The site on this DUF2511 domain-containing protein from Morganella posed a problem of mixed chemistry. Its strands exposed methionine, isoleucine, leucine and tryptophan side chains among hydroxyl and charged groups, with loops and a stretch of helix alongside. A partner for such a surface has to cover nonpolar atoms while compensating any polar groups that it takes out of water.

Target sequence: MKALALIPLLLVGAAQAAPLKTISKFEFGESWPFTREEVMINCREGHALWVINPSTLMSYPLNDVAAEQAKAQKMKVTDLSVILLKRPDDAEKYRDIAPVIEAAEALCGEK

Starting binder, a 120-residue nanobody: QLQLVESGGGLVQAGGSLRLSCTASGFTLAMGWFRQGPGKEREFVASIFTIDGSTYYADSVKGRFTISRDNAKNTLYLQMNSLKSEDTAVYYCAANPGFLEASEEGFVYWGKGTRVTVSS

Modelled complex:
Amino acid sequence: MKALALIPLLLVGAAQAAPLKTISKFEFGESWPFTREEVMINCREGHALWVINPSTLMSYPLNDVAAEQAKAQKMKVTDLSVILLKRPDDAEKYRDIAPVIEAAEALCGEK
Amino acid sequence: QLQLVESGGGLVQAGGSLRLSCTASGFTLAMGWFRQGPGKEREFVASIFTIDGSTYYADSVKGRFTISRDNAKNTLYLQMNSLKSEDTAVYYCAANPGFLEASEEGFVYWGKGTRVTVSS
Repeated sequence: MKALALIPLLLVGAAQAAPLKTISKFEFGESWPFTREEVMINCREGHALWVINPSTLMSYPLNDVAAEQAKAQKMKVTDLSVILLKRPDDAEKYRDIAPVIEAAEALCGEK
Repeated sequence: QLQLVESGGGLVQAGGSLRLSCTASGFTLAMGWFRQGPGKEREFVASIFTIDGSTYYADSVKGRFTISRDNAKNTLYLQMNSLKSEDTAVYYCAANPGFLEASEEGFVYWGKGTRVTVSS
């Protein structure tokens, strides 16, 4: 979609709701990678995947598509690692976000 | 730029109620209330997501405070019941607009705050 002749943001107010879902430590168990017990995940246009901390309202990119879109828009994006837990077997590495990416990607299929 | 204007603060007796409002100048993906008490760091109070209406509360306010939103008016509310002296703070409206536009900073915009004083 390109900017419309009427108003560039007209579509935002009416129909640009993206799929959005709460996920939790309880659901993910030991695979849970975040320092918080609940976050929101979101799939936006182009399969750009985001996670939102509901206690700060901050958004973080989950995949390269989201990160590249933010970079193209020159947005200042805080690194996801600020909300990631360390691995129990290697404190120099962060926990794997692949399970979260899989959950967020499933939202894109909900067209 | 997204603008947020709070209102409804004031002086109230302990055990009383007060309702805060915050009007946003445009669409927001999520909105919330934060507060900063005397000598304390700013802390989360409550948030609400526009699309699905999901709400989140700090433990200290659960059961006493209710966050809500009137989507037609772009207005966020905080109904505060059973107020305690510990609830005395400047209350800030905050929002994540959810848009990817040039020069957006960190996704969070802040109002100037409204003062709530709970007297014993």

Every structure was modelled, and every binding outcome was a prediction from the modelled interface rather than a measurement. Residues are numbered sequentially along each chain, not by an antibody convention. In each trial, substitutions chosen by a script were applied to the best design so far, called the baseline.

## Trial 1: positions 51, 54, 56 and 107

Ile51Ser/Ser54Phe/Tyr56Arg/Phe107Asn was predicted to stabilize the complex relative to the starting design. Where Ser54 had only grazed the surface, Phe54 lay against target Thr22, Met40 and Pro54. Arg56 gave up the tyrosine's hydrogen bond to target Thr22 but formed a salt bridge with Glu38 and a hydrogen bond to Ser55.

The other substitutions reduced packing: Ser51 merely brushed target Ala17 and its neighbours, and Asn107 kept target Met75 while losing Trp50 and Ser59. The gains at 54 and 56 plausibly outweighed these losses, though no substitution was isolated. All four were carried forward.

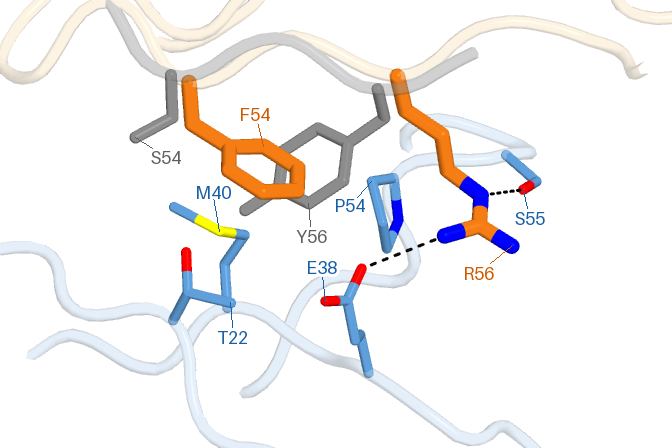
Tyr56Arg and Ser54Phe, with old side chains in gray, new ones in orange, and target Thr22, Glu38, Met40, Pro54 and Ser55 in blue. Throughout, dashed lines are the polar contacts of just the one model drawn; the description keeps to bonds found in a majority of the models.

## Trial 2: position 103

With Ser103Gly, the binder was predicted to bind more tightly. Neither residue made much contact, but nearby binder Gly106 gained a main-chain hydrogen bond with target Ser59. Removing the serine side chain may have let the loop settle against that strand. This variant became the baseline.

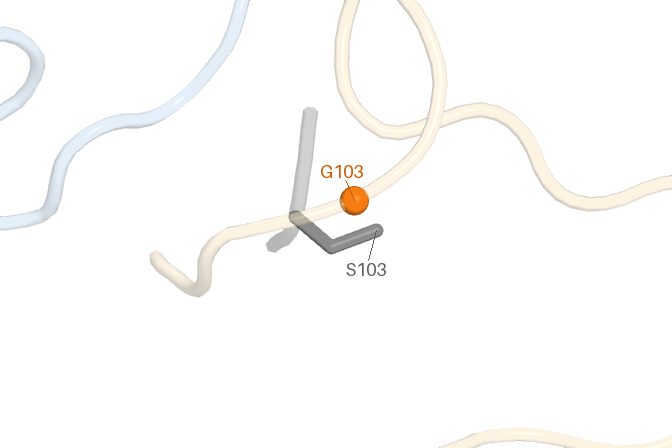
Ser103Gly, with no target residue near enough to be drawn.

## Trial 3: position 107

Incorporating Asn107Arg greatly reduced predicted affinity. Arginine scarcely reached target Met75, on which asparagine had rested, and binder Gly106 lost its main-chain hydrogen bonds with target Ser59 and Lys76. The long, charged side chain probably disturbed the loop's seating. Asn107 was retained.

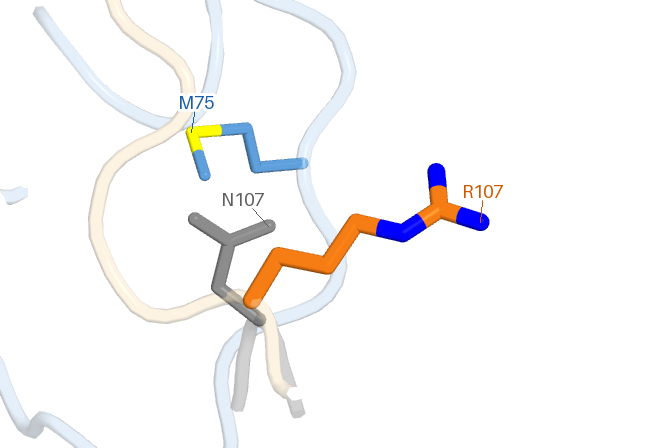
Asn107Arg beside target Met75.

## Trial 4: position 49

The binder with Phe49Trp was predicted to underperform the baseline by a wide margin. Both rings contacted target Leu20, Met40, Ile52 and Pro54. Elsewhere, binder Phe54 lost its packing against target Pro54, while the binder's Gly98 backbone gained a hydrogen bond to target Arg44. Crowding by the larger ring was possible, but the contacts did not explain so large a loss. The variant was dropped.

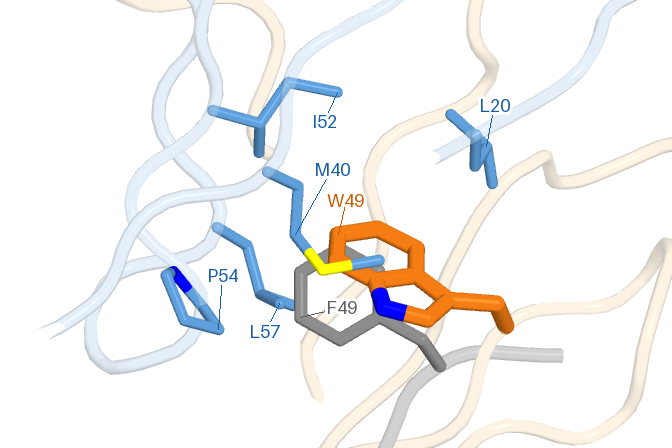
Phe49Trp among target Leu20, Met40, Ile52, Pro54 and Leu57.

## Trial 5: positions 54, 94, 99 and 105

The computed effect of Phe54Val/Ala94Val/Phe99Asn/Glu105His on binding was strongly negative. Val54 made no lasting contact where phenylalanine had covered target Thr22, Glu38, Met40 and Pro54. His105 lost the glutamate's packing against target Met58 and Lys76 and its hydrogen bond to Thr78. Val94 added packing against target Leu57, and position 99 stayed peripheral. The losses at 54 and 105 were likely contributors, and the baseline stood.

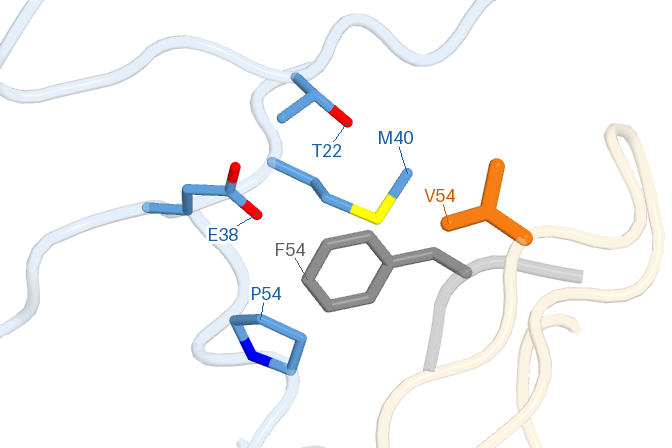
Phe54Val with target Thr22, Glu38, Met40 and Pro54.

## Trial 6: positions 54, 56, 103 and 105

When Phe54Ser/Arg56Tyr/Gly103Thr/Glu105Asn was set against the baseline, the predicted advantage went to the baseline. Tyr56 recovered its hydrogen bond to target Thr22, replacing an arginine that, in this baseline, bonded to target Ser55 but lay near the like-charged Arg36. However, Ser54 hardly met the target, Thr103 and Asn105 made no persistent contact, and binder Gly106 lost its bonds to target Ser59 and Lys76. These losses presumably dominated, and nothing was kept.

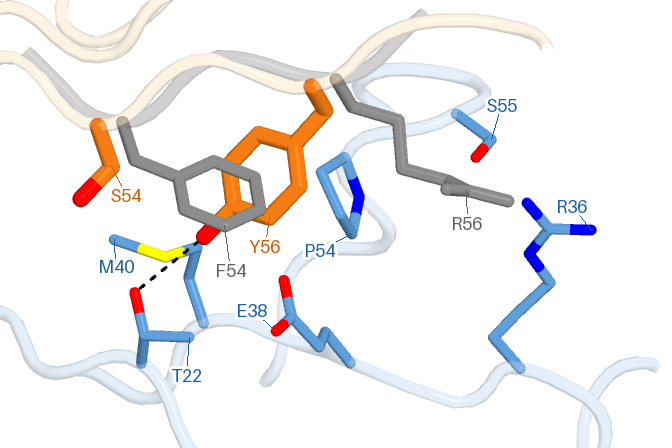
Arg56Tyr and Phe54Ser with target Thr22, Arg36, Glu38, Met40, Pro54 and Ser55.

## Trial 7: position 49

Phe49Asn was predicted to stabilize the complex. Asparagine gave up the ring's contacts with target Ile52 and Pro54, kept Leu20 and Met40, and hydrogen-bonded to Thr22 and the Leu20 backbone. Binder Ser51 now packed against target Pro19 and Leu20, and binder Asp52 bonded to the target's Thr22 backbone, although binder Phe54 lost some packing.

A compact amide can both donate and accept hydrogen bonds, and it apparently suited this exposed stretch of target backbone better than a ring did. Asn49 entered the baseline.

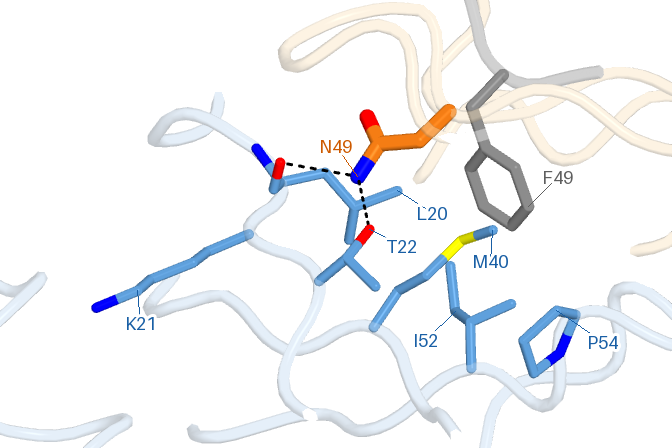
Phe49Asn with target Leu20, Lys21, Thr22, Met40, Ile52 and Pro54.

## Trial 8: positions 96, 99, 101 and 104

With Asn96Asp/Phe99Met/Glu101Gly/Glu104Asp, the binder was expected to bind about as tightly as before. Asp96 kept the contacts with target Ile52 and Ser59 but lost the hydrogen bond to the Leu57 backbone, consistent with removal of the amide donor. The other three positions had been marginal to the interface, which may explain their tolerance. The baseline was unchanged.

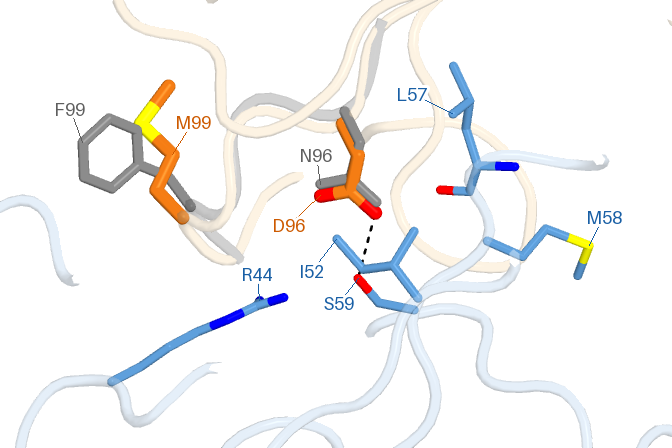
Asn96Asp and Phe99Met with target Arg44, Ile52, Leu57, Met58 and Ser59.

## Trial 9: position 103

Incorporating Gly103Ala did not appreciably alter predicted affinity. Alanine had no consistent partner; binder Ala30 gained packing against target Met40, while binder Ala102 lost it against target Lys74. The earlier gain over serine therefore seemed not to require glycine's unusual flexibility. Gly103 remained.

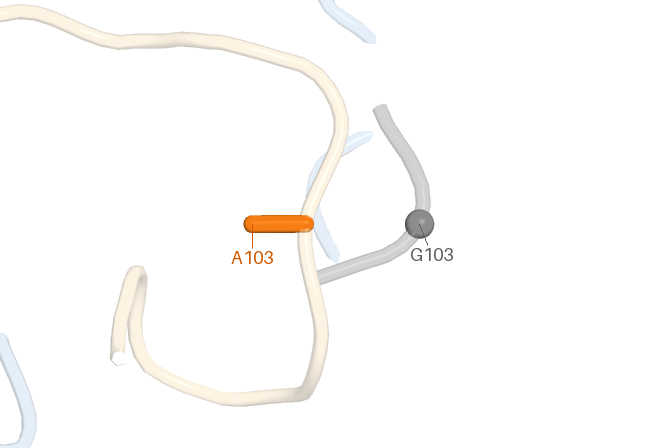
Gly103Ala, with no target residue within drawing range.

## Trial 10: position 49

The binder with Asn49Tyr was predicted to fall far short of the baseline. It shifted on the target, and Tyr49 only skimmed target Leu57. The asparagine's hydrogen bonds disappeared, as did the hold of binder Ser51 on target Pro19 and Leu20. The bulky phenol probably could not fit where the amide had. Asn49 stayed.

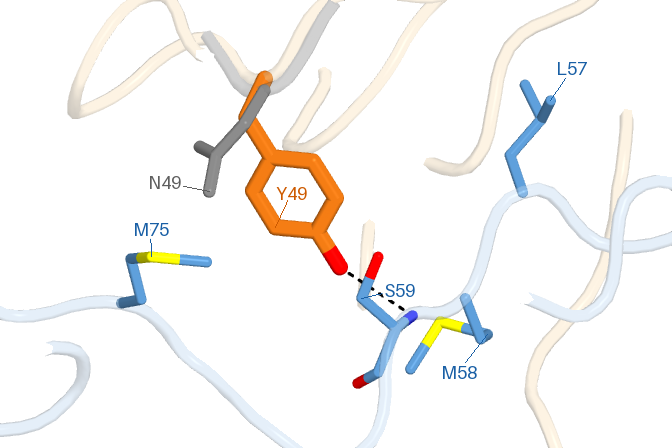
Asn49Tyr, with the old binder laid onto the new pose, near target Leu57, Met58, Ser59 and Met75.

## Trial 11: positions 31, 49, 51 and 54

The modelled effect of Met31Leu/Asn49Asp/Ser51Ala/Phe54Ser on binding was strongly negative. Asp49 kept only its packing against target Met40, Ala51 lost the hydrogen bond to the target's Leu20 backbone, and Ser54 disengaged. Binder Asp52 also lost its bonds to target Thr22, while position 31 remained marginal. Removing the donors at 49 and 51 plausibly undid the polar network, but this could not be separated from the loss of the ring at 54. The set was discarded.

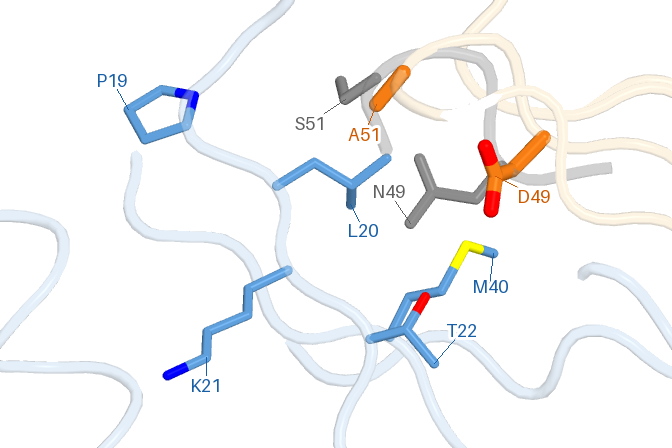
Asn49Asp and Ser51Ala with target Pro19, Leu20, Lys21, Thr22 and Met40.

## Trial 12: position 30

Between Ala30Ile and the baseline, the predicted advantage lay with the baseline. Alanine had made only glancing contacts, whereas isoleucine packed against target Leu20, Met40, Ile52, Pro54 and Leu57. Yet binder Asn49 lost its hydrogen bond to target Thr22, and binder Ser51 its bond to target Leu20. The added bulk seemed to buy nonpolar contact at the expense of neighbouring polar bonds. Ala30 was kept.

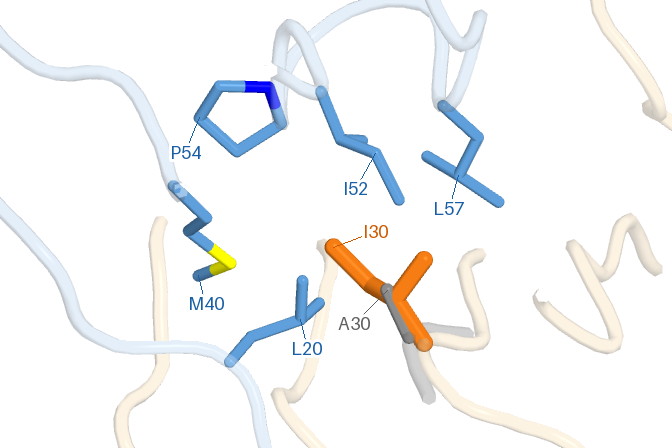
Ala30Ile with target Leu20, Met40, Ile52, Pro54 and Leu57.

## Trial 13: position 52

Asp52Arg was predicted to destabilize the complex severely. Aspartate had hydrogen-bonded to both the backbone and the side chain of target Thr22. Arginine instead formed a salt bridge with target Glu110, and binder Leu29 and Ser51 lost their packing against target Leu20. The new ion pair was apparently a poor exchange for a short, well-placed acceptor. Asp52 remained.

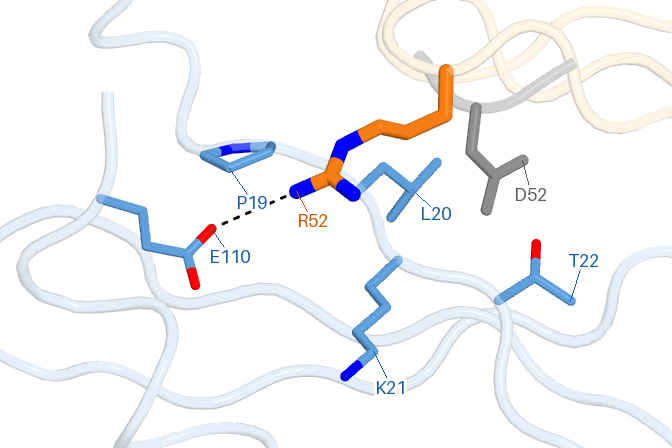
Asp52Arg with target Pro19, Leu20, Lys21, Thr22 and Glu110.

## Trial 14: position 49

With Asn49Gly, the binder was predicted to bind less tightly. The hydrogen bonds from this position to target Leu20 and Thr22 vanished, and binder Ser51 lost packing, although binder Leu29 and Ala30 gained some. This suggested that asparagine contributed through its amide, beyond simply being smaller than phenylalanine. The baseline stood.

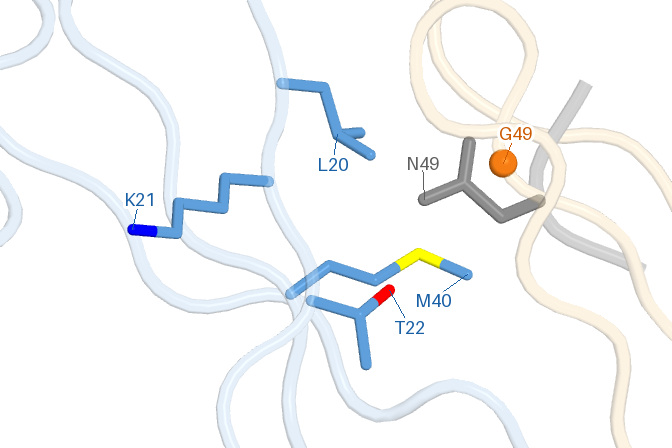
Asn49Gly with target Leu20, Lys21, Thr22 and Met40.

## Trial 15: positions 29, 32, 54 and 105

Incorporating Leu29Ser/Gly32Val/Phe54Tyr/Glu105Arg sharply reduced computed affinity. Ser29 still met target Leu20, Val32 packed against target Leu57, and Tyr54 added a hydrogen bond to target Glu38. Against this, Arg105 lost target Met58 and Lys76, and binder Phe34 lost target Leu57. Repulsion between the arginine and the lysine, or displacement of Phe34 by valine, might have contributed, but neither substitution was tested alone. None was carried forward.

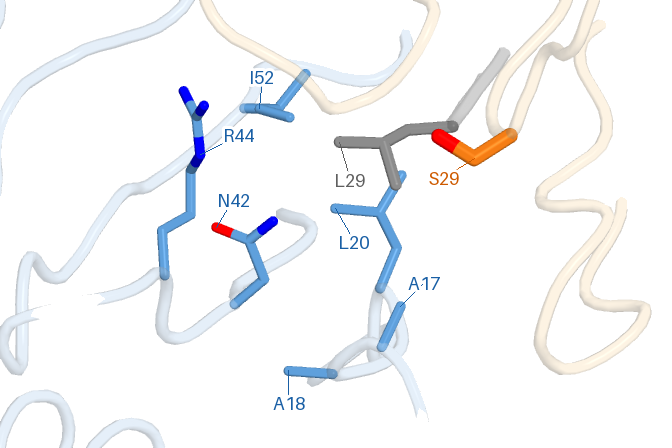
Leu29Ser with target Ala17, Ala18, Leu20, Asn42, Arg44 and Ile52.

## Trial 16: position 104

The binder with Glu104Ser roughly matched the baseline in predicted binding. Glutamate had made little contact, whereas Ser104 and binder Gly103 formed main-chain hydrogen bonds with target Lys76 and Lys74, respectively. Binder Ala102 and Glu105 lost packing against target Lys74 and Met58, perhaps cancelling the gain. Glu104 stayed.

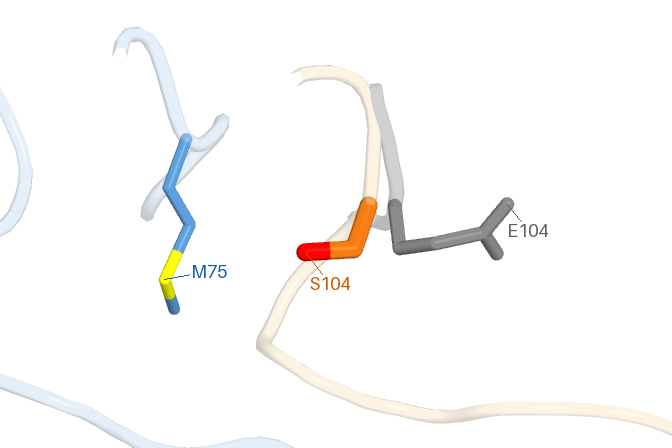
Glu104Ser beside target Met75.

## Trial 17: positions 29, 30, 105 and 108

The predicted effect of Leu29Tyr/Ala30Gly/Glu105Asn/Val108Ala on binding was negative. Tyr29 added a hydrogen bond to the target's Ala18 backbone, Asn105 bonded to target Lys76 and Thr78, and position 30 stayed peripheral. However, Ala108 lost the valine's packing against target Leu57 and Met58, and binder Gly106 lost its bond to target Lys76. The new hydrogen bonds, each replacing one to water, may have been worth less than what was lost. The baseline was retained.

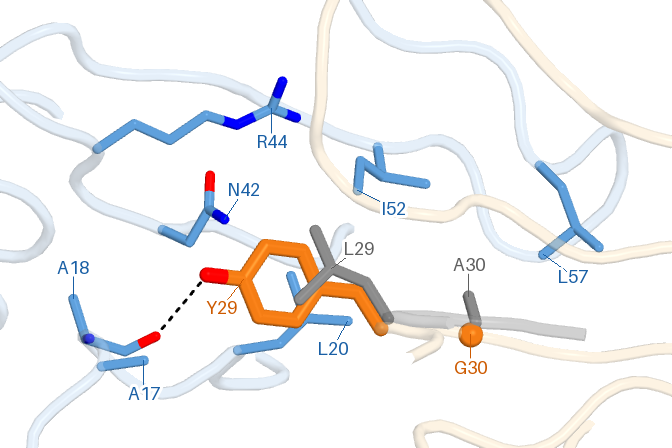
Leu29Tyr and Ala30Gly with target Ala17, Ala18, Leu20, Asn42, Arg44, Ile52 and Leu57.

## Trial 18: positions 54, 94, 100 and 108

Comparing Phe54Pro/Ala94Leu/Leu100Trp/Val108Tyr with the baseline gave a large predicted advantage to the baseline. Pro54 lost contact with target Glu38, Trp100 with target Gln69, and Tyr108 with target Leu57. Leu94 reached that leucine, but binder Phe34 no longer packed against it or target Ser55. Crowding by the larger side chains, or a backbone constrained by proline, could have been responsible. The variant was not adopted.

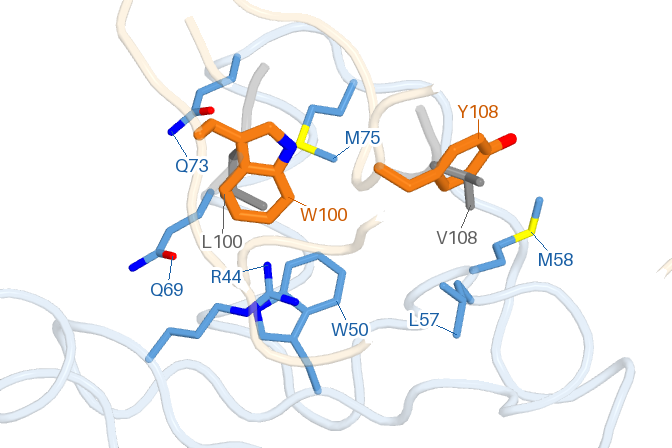
Leu100Trp and Val108Tyr with target Arg44, Trp50, Leu57, Met58, Gln69, Gln73 and Met75.

## The resulting design

The best design was that of trial 7, carrying Phe49Asn/Ile51Ser/Ser54Phe/Tyr56Arg/Ser103Gly/Phe107Asn. Its predicted binding was far better than that of the starting nanobody, and its interface was modelled with confidence.

Final sequence: QLQLVESGGGLVQAGGSLRLSCTASGFTLAMGWFRQGPGKEREFVASINTSDGFTRYADSVKGRFTISRDNAKNTLYLQMNSLKSEDTAVYYCAANPGFLEAGEEGNVYWGKGTRVTVSS

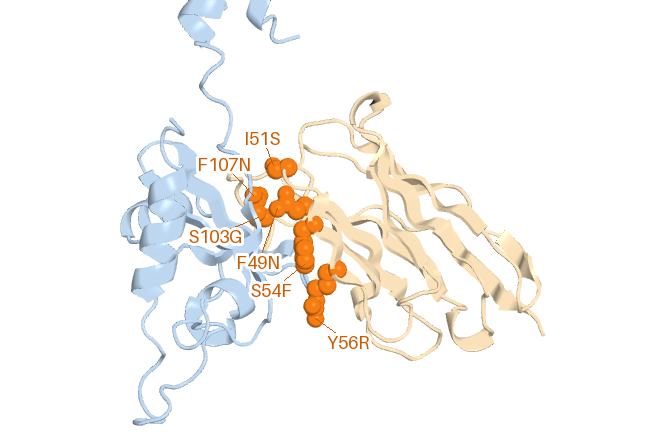
The whole final complex, with the target in pale blue, the binder in pale orange, and side chains that differ from the start as orange spheres.

## What the predictions favored

Along target Pro19 to Thr22, the predictions favored short polar side chains on the binder: an amide at 49, a hydroxyl at 51 and a carboxylate at 52. Single substitutions supported the choices at 49 and 52. Beside them, an aromatic ring at 54 covered target Thr22 and Glu38, and arginine at 56 engaged target Glu38 and Ser55, although 51, 54 and 56 were only ever changed in combination.

Around target Leu57, Met58 and Met75, the favored design supplied nonpolar packing from Phe34, Leu100 and Val108. It added hydrogen bonds from Asn96 to target Leu57 and Ser59, and from the Gly106 backbone to target Ser59 and Lys76. Glycine or alanine suited binder position 103, while 99, 101 and 104 tolerated the changes tried.

The predictions argued against aromatic residues or glycine at binder position 49, a bulky side chain at 30, and arginine at 52 or 107. Overall, they favored preserving the hydrogen bonds to the target's backbone over adding packing or an ion pair at their expense.